# A helical minibinder against a metal-sensitive repressor

The starting design is a 68-residue, three-helix minibinder that lays its second and third helices against the C-terminal helices of its target, a metal-sensitive transcriptional repressor from Bacillota.

Target: MEEKYTKDTLPEKSSVCCGTEKQCGHKTKERSDKEYKDLVHRLNRIEGQVRGLKRMLESDAYCTDILVQVSAVNAALNSFNKVLLANHIRTCVAEDIRAGKDETIDELVATLQKLMK

Starting design: SVVEEVKEYLEKLYELFKELGRWEDIYHDLKELIRIIKAAESERAMERLRREFKRLIREEEERRRRRQ

Modelled complex:
Amino acid sequence: MEEKYTKDTLPEKSSVCCGTEKQCGHKTKERSDKEYKDLVHRLNRIEGQVRGLKRMLESDAYCTDILVQVSAVNAALNSFNKVLLANHIRTCVAEDIRAGKDETIDELVATLQKLMK
Amino acid sequence: SVVEEVKEYLEKLYELFKELGRWEDIYHDLKELIRIIKAAESERAMERLRREFKRLIREEEERRRRRQ
């Protein structure tokens, strides 16, 4: 499970950023297989849609046709964000609240504020 | 109560932001958050959510005044 370690620019507090929040300012989440597969499937579809945009450009598709497809990719990304966020609230946020880590609420609201712009 | 205030603030946020296109999804996520905090019986978390919702409302109302 560990990523390859190198002696380069990892934070001094740890040679391994994964799994320690404070040393990297970085959190991780373990996901169920079902959640993981759904999220990956969504990203695979989005990847295919982006490759489709590249092919349209390569074949000289008209600008408005490309922009319509970009709108579809944006919608797919927004849908991915919705699923990811709902899962985060039901798992990580719920766990943090039960553990008394209430600052998670501030972090969540700041994230939502960014998404609403 | 604090819970009722949070629910009222959420409805006000909904009215302020409903034009954003993605607010419907966020509204439902925020309702779920309220349910989770209530089930956990964490008054401290509910107070924190109340503060954050009030801040969002205030910031949006100020933006609208500046734009008008």

Binder helix 2 covers a nonpolar strip running from target Ile97 to Met116, with salt bridges to target Lys82 and Arg90 alongside. Helix 3 faces the target's acidic Asp102, Glu103 and Asp106. Throughout, residues numbered above 68 are the target's, and the rest are the binder's.

Structures and outcomes are computed rather than measured, with each binding change reflecting how a structure prediction model rates the variant's interface. Each variant is made from the parent sequence, the best design so far.

## The nonpolar strip and its charged borders

What does D25V/I37W do to the starting design?

Prediction: It scores far below the parent sequence. Binder Asp25 formed a salt bridge with target Lys82, and Ile37 rested against Ile97. Valine removes the charge and tryptophan may crowd the strip, but the variant cannot be placed reliably, so the cause stays open.

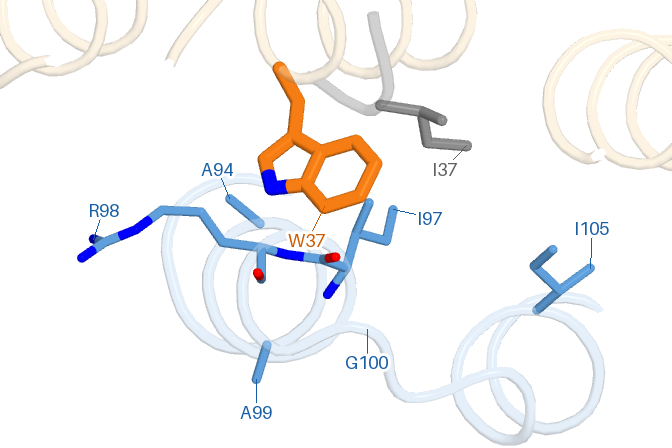
I37W near target Ile97 and Arg98, with the old side chain gray, the new one orange and target residues blue. Dashes in these pictures mark polar contacts in a single prediction; the discussion ignores those that don't recur across predictions.

How does E32Q/R48N, which replaces two charges with amides, fare?

Prediction: The pair is predicted to impair binding severely, and no dependable pose emerges. Binder Glu32 paired with target Arg90, while Arg48 reached Asp102, Glu103 and Asp106. Neither amide can form a salt bridge, and short asparagine probably covers less of the acidic patch.

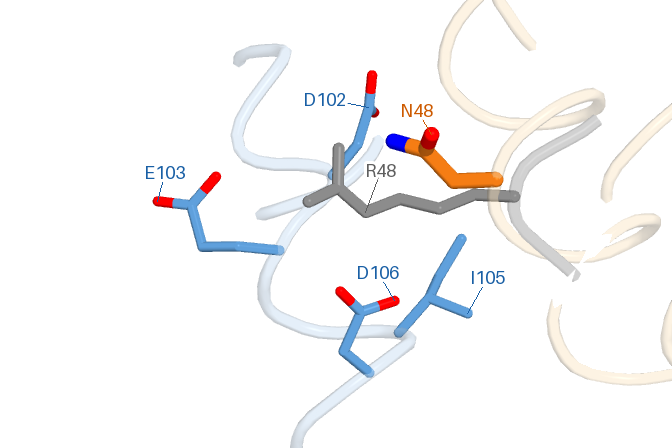
R48N, overlaid on the parent pose, beside target Asp102, Glu103 and Asp106.

What follows from F17L/D25R/R48H?

Prediction: This variant scores well below its parent. Binder Leu17 still meets target Met116, and His48 hydrogen-bonds to Asp102 and Asp106, but the salt bridges from positions 25 and 48 are gone. Arg25 also sets a positive charge against target Lys82, which may add repulsion.

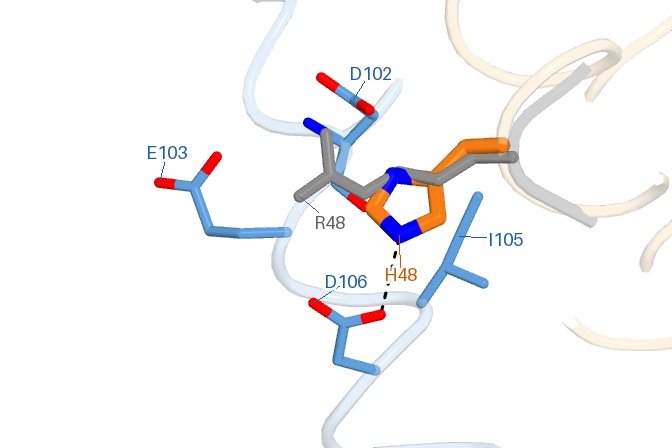
R48H among target Asp102, Glu103, Ile105 and Asp106.

How does the strip respond to F17Y/L33F/I37T?

Prediction: Modelled binding is greatly impaired. Binder Phe17, Leu33 and Ile37 lay against target Met116, Leu108 and Ile97, respectively. Two new hydroxyls and a bulky ring may suit these nonpolar partners poorly, though there is no trustworthy structure to check.

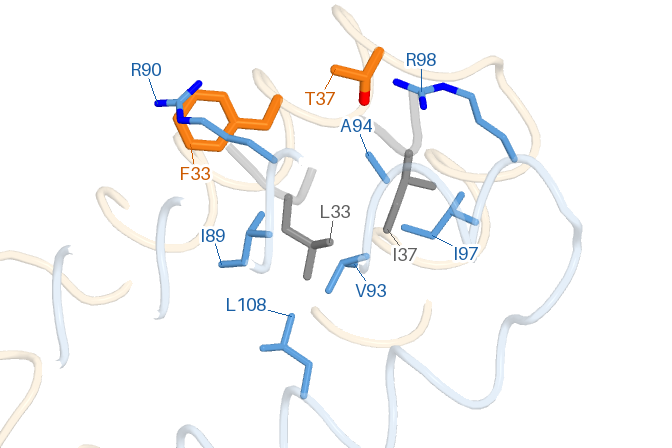
L33F/I37T, superimposed on the parent pose, near target Ile89, Ile97 and Leu108.

What happens with W23F/L49M/E52L?

Prediction: The variant scores far below the parent sequence. Binder Phe23 keeps tryptophan's contact with target Met116, and Leu52 removes a negative charge beside Asp106. However, Met49 loses leucine's hold on target Ile105, the binder shifts, and its Glu59 no longer hydrogen-bonds to Gln113. These losses may outweigh any relief from repulsion.

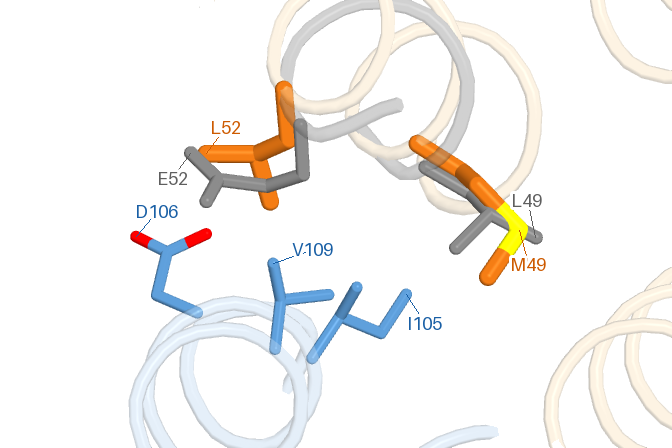
E52L/L49M facing target Ile105, Asp106 and Val109.

Where does D25E/D29A/L30K, all on helix 2, rank?

Prediction: It scores far lower, with no reliable placement. Binder Glu25 keeps the charge that paired with target Lys82, Ala29 shortens a side chain that touched Ile89, and Lys30 replaces a leucine lying on Leu112. Burying lysine's charge is a plausible cost, though it is not tested alone.

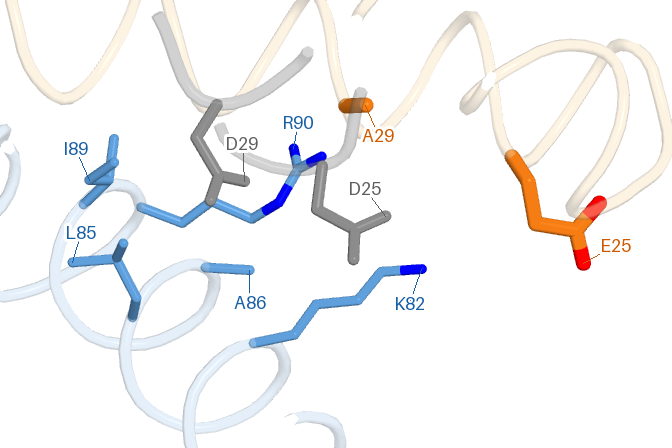
D29A/D25E, laid over the parent pose, near target Lys82, Ala86 and Ile89.

## The acidic patch and its neighbours

What is the effect of R48A/L56E?

Prediction: These substitutions are predicted to impair binding sharply. Alanine cannot reproduce binder Arg48's salt bridge to target Asp106, and glutamate brings charge to where Leu56 met Val109 and Gln113. Either could matter, and the new contacts are uncertain.

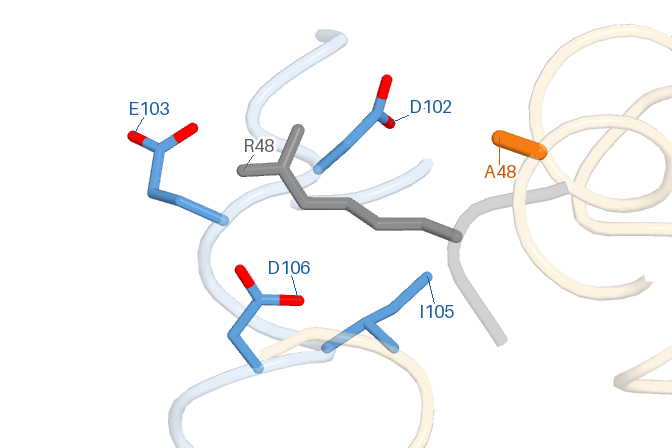
R48A, mapped onto the parent pose, opposite target Asp102 and Asp106.

How does E32P/R48Y compare with the parent sequence?

Prediction: It scores far below, without a settled pose. Both binder positions give up charges that paired with the target, at Arg90 and Asp106. Proline also lacks a backbone amide hydrogen and may distort helix 2.

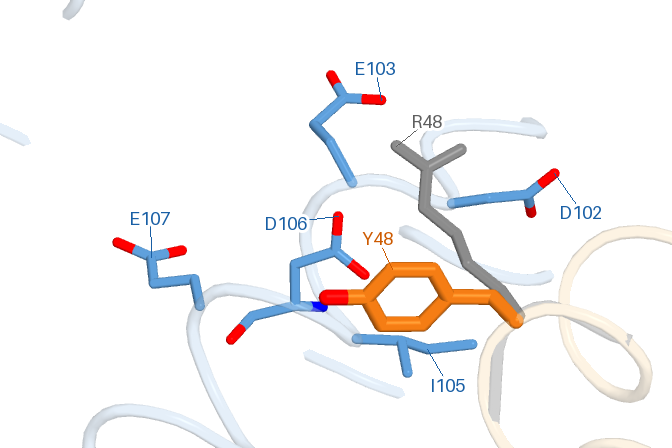
R48Y, overlaid on the parent pose, with target Asp102, Asp106 and Glu107.

What does F17V/E52F change?

Prediction: Computed binding is strongly impaired. Binder Phe52 contacts target Val109, Leu112 and Gln113 but leaves Asp106, and the smaller Val17 loses Met116. Binder Leu56 trades Val109 for Met116, and Leu49 comes off Ile105. The ring's new packing apparently fails to offset the disruption.

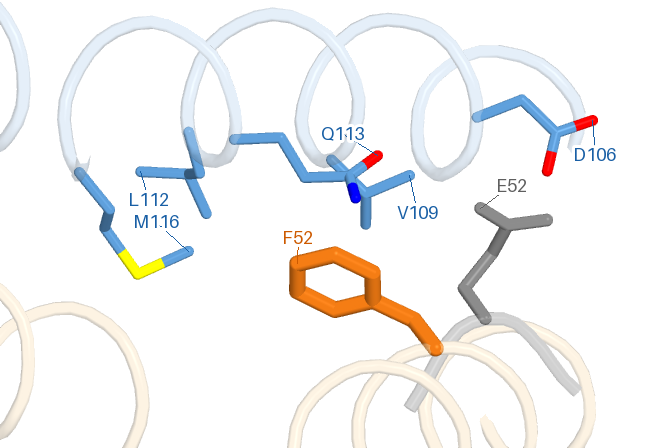
E52F near target Asp106, Val109, Leu112 and Gln113.

What about R44Y/L49V/E59R, spread along helix 3?

Prediction: The trio scores far below its parent. Binder Arg44 had a salt bridge to target Asp102, Leu49 touched Ile105, and Glu59 hydrogen-bonded to Gln113. Lost charge pairing and shorter nonpolar reach are possible causes, but the variant's position is unresolved.

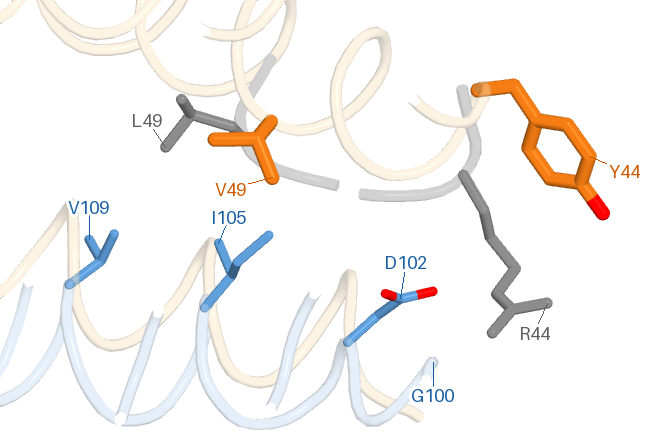
R44Y/L49V, placed on the parent pose, by target Asp102 and Ile105.

Does exchanging three charges for hydrophobic groups in D29L/E32W/R48L help or hurt?

Prediction: It is predicted to impair binding heavily. The original binder residues met target Ile89, Arg90 and the acidic patch, respectively. Leucine seems a poor partner for that patch, but with no credible pose, the three effects cannot be separated.

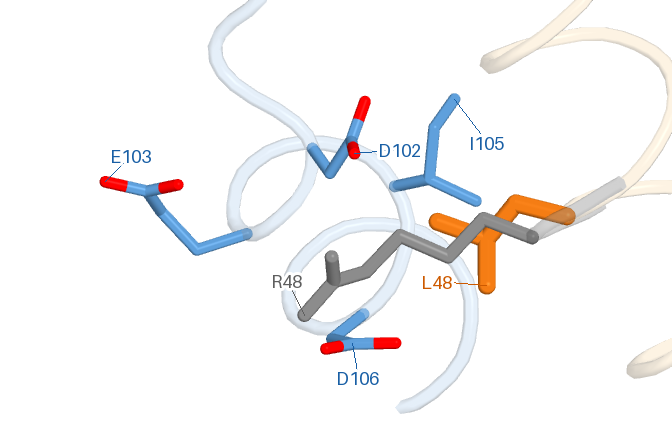
R48L beside target Asp102, Glu103 and Asp106.

What comes of E32Q/A40Y/A45D?

Prediction: It scores far below the parent sequence and has no well-defined placement. Gln32 gives up the charge facing target Arg90. Binder Ala40 and Ala45 only grazed the surface around Ile97, so tyrosine may lack room, while aspartate may be repelled by target Asp102.

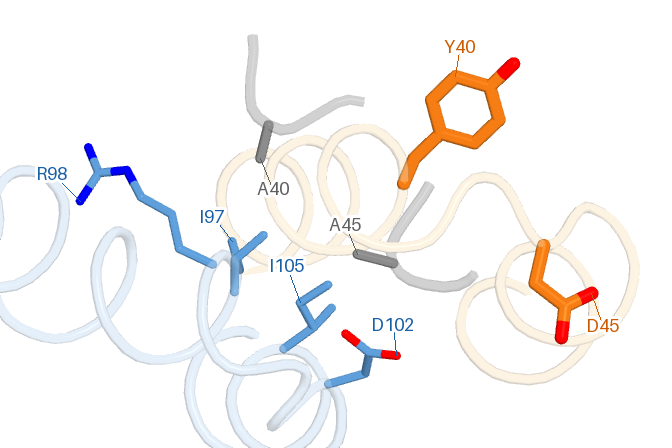
A40Y/A45D, superimposed on the parent pose, near target Ile97, Arg98 and Asp102.

How does R44L/R48Y perform?

Prediction: Expected binding is greatly impaired. The two binder arginines formed salt bridges with target Asp102 and Asp106, and neither replacement is charged. Although the new pose is uncertain, the result suggests that this patch favors positive partners.

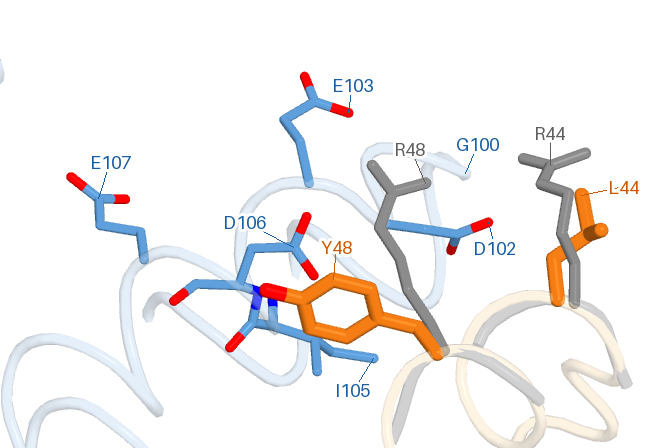
R48Y/R44L, laid over the parent pose, facing target Asp102, Glu103 and Asp106.

## The middle of the interface and the loop beside Met116

What does D29L/E52H do?

Prediction: It is predicted to improve binding and becomes the parent sequence. Binder Asp29 touched target Ile89, whereas Leu29 also reaches Leu85 and Ala86, matching a nonpolar side chain to a nonpolar surface. His52 replaces a like-charge encounter with target Asp106 by a hydrogen bond. Either gain could offset the contacts lost by binder Phe17, Leu56 and Glu59. D29L also appeared in a low-scoring trio, so a combination's result need not apply to each member.

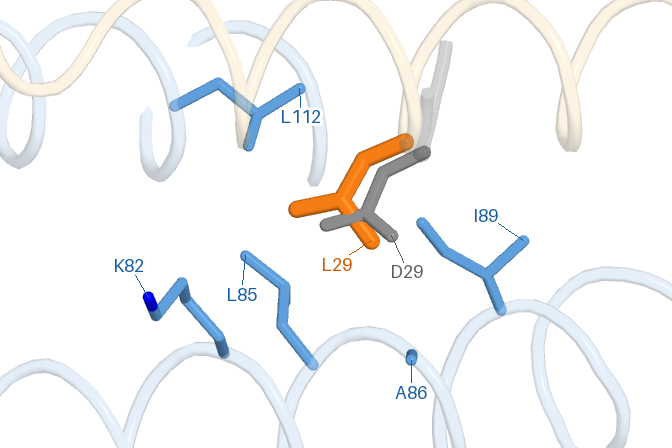
D29L among target Leu85, Ala86, Ile89 and Leu112.

On this parent, how does R22N/H28E fare?

Prediction: It scores above the parent sequence, and both substitutions are carried forward. Binder Arg22 hydrogen-bonded to the backbone of target Leu115 and Lys117, and Asn22 keeps only the Leu115 bond. Position 28 has no stable target contact before or after. Binder Phe17 and Leu20 regain Met116, which may help, while Ile36 loses Ile89. The substituted residues' own contacts do not explain the gain.

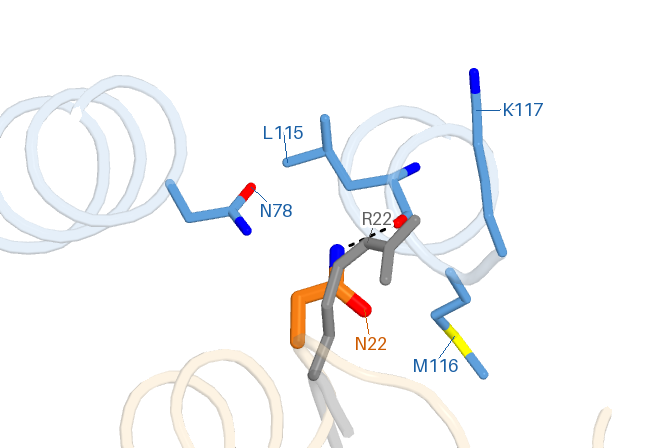
R22N near target Asn78, Leu115, Met116 and Lys117.

What is the outcome of L20D/R55H?

Prediction: The variant scores far lower and cannot be positioned with confidence. Binder Leu20 rested on target Met116, whereas Arg55 only brushed Val109 and Gln113. A carboxylate beside the nonpolar methionine seems the likelier cost, though neither substitution is isolated.

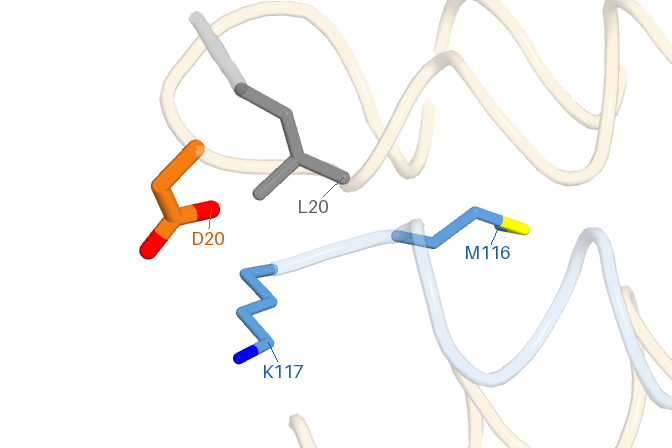
L20D, overlaid on the parent pose, beside target Met116 and Lys117.

## The interface edges

Where does F17H/R48N land?

Prediction: It scores below the parent sequence. Binder His17 scarcely reaches target Met116, which phenylalanine contacted. Asn48 hydrogen-bonds to Asp106 and the Asp102 backbone but lacks arginine's salt bridge and packing. Both changes may loosen the fit.

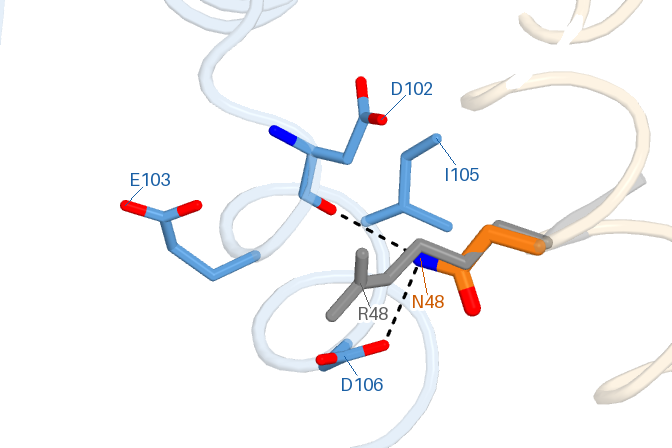
R48N with target Asp102, Glu103, Ile105 and Asp106.

What results from G21E/D25N/E32L?

Prediction: The combination is predicted to improve binding and is kept. Binder Leu32 trades a salt bridge with target Arg90 for packing against Ala86, Ile89 and Arg90. Asn25 still touches Lys82 without a salt bridge, and Glu21 merely skims Ser71. Elsewhere, binder Asn22, Leu29 and Ile36 gain contacts with Asn78, Leu112 and Ile89, respectively. Broader nonpolar coverage plausibly outweighs the lost charge pairs.

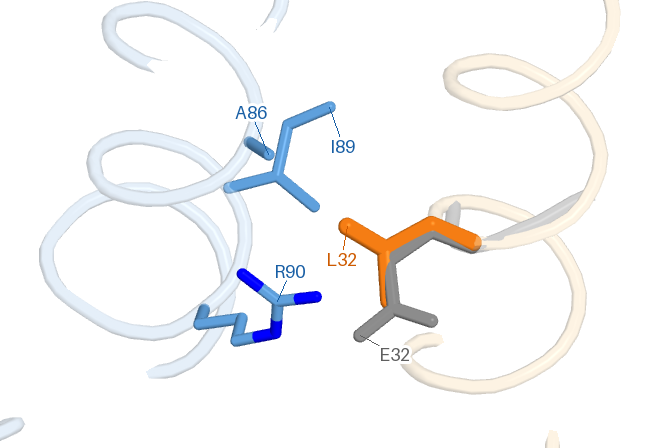
E32L by target Ala86, Ile89 and Arg90, with the old binder laid onto the new pose.

## The whole interface

The best design carries G21E/R22N/D25N/H28E/D29L/E32L/E52H. It scores far above the starting design, and its interface is predicted with confidence.

Final design: SVVEEVKEYLEKLYELFKELENWENIYELLKLLIRIIKAAESERAMERLRRHFKRLIREEEERRRRRQ

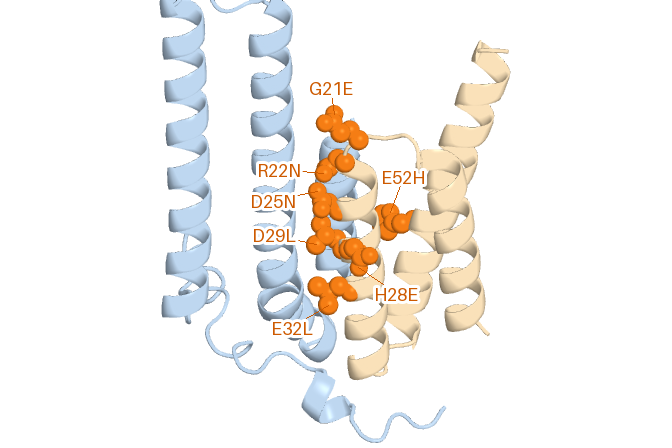
The final complex, with the target pale blue, the binder pale orange and side chains that differ from the start as orange spheres.

The predictions favor a continuous aliphatic face on binder helix 2. Leu29 and Leu32 cover the target around Ala86 and Ile89, while Ile26, Leu30, Leu33, Ile36 and Ile37 follow the strip. Binder Phe17, Leu20 and Trp23 give target Met116 nonpolar surroundings, and neutral asparagines are accepted at positions 22 and 25.

At the acidic patch, they favor binder arginines at 44 and 48 and a hydrogen-bonding residue such as histidine at 52. Every variant replacing either arginine scores lower, whereas the salt bridges to target Lys82 and Arg90 can be given up.

Because substitutions always come in groups, the cautions are inferences: the predictions disfavor charge at binder positions 20, 30 and 56, smaller or more polar residues at 17, added bulk at 33, 37 or 40, acid at 45, and proline within helix 2.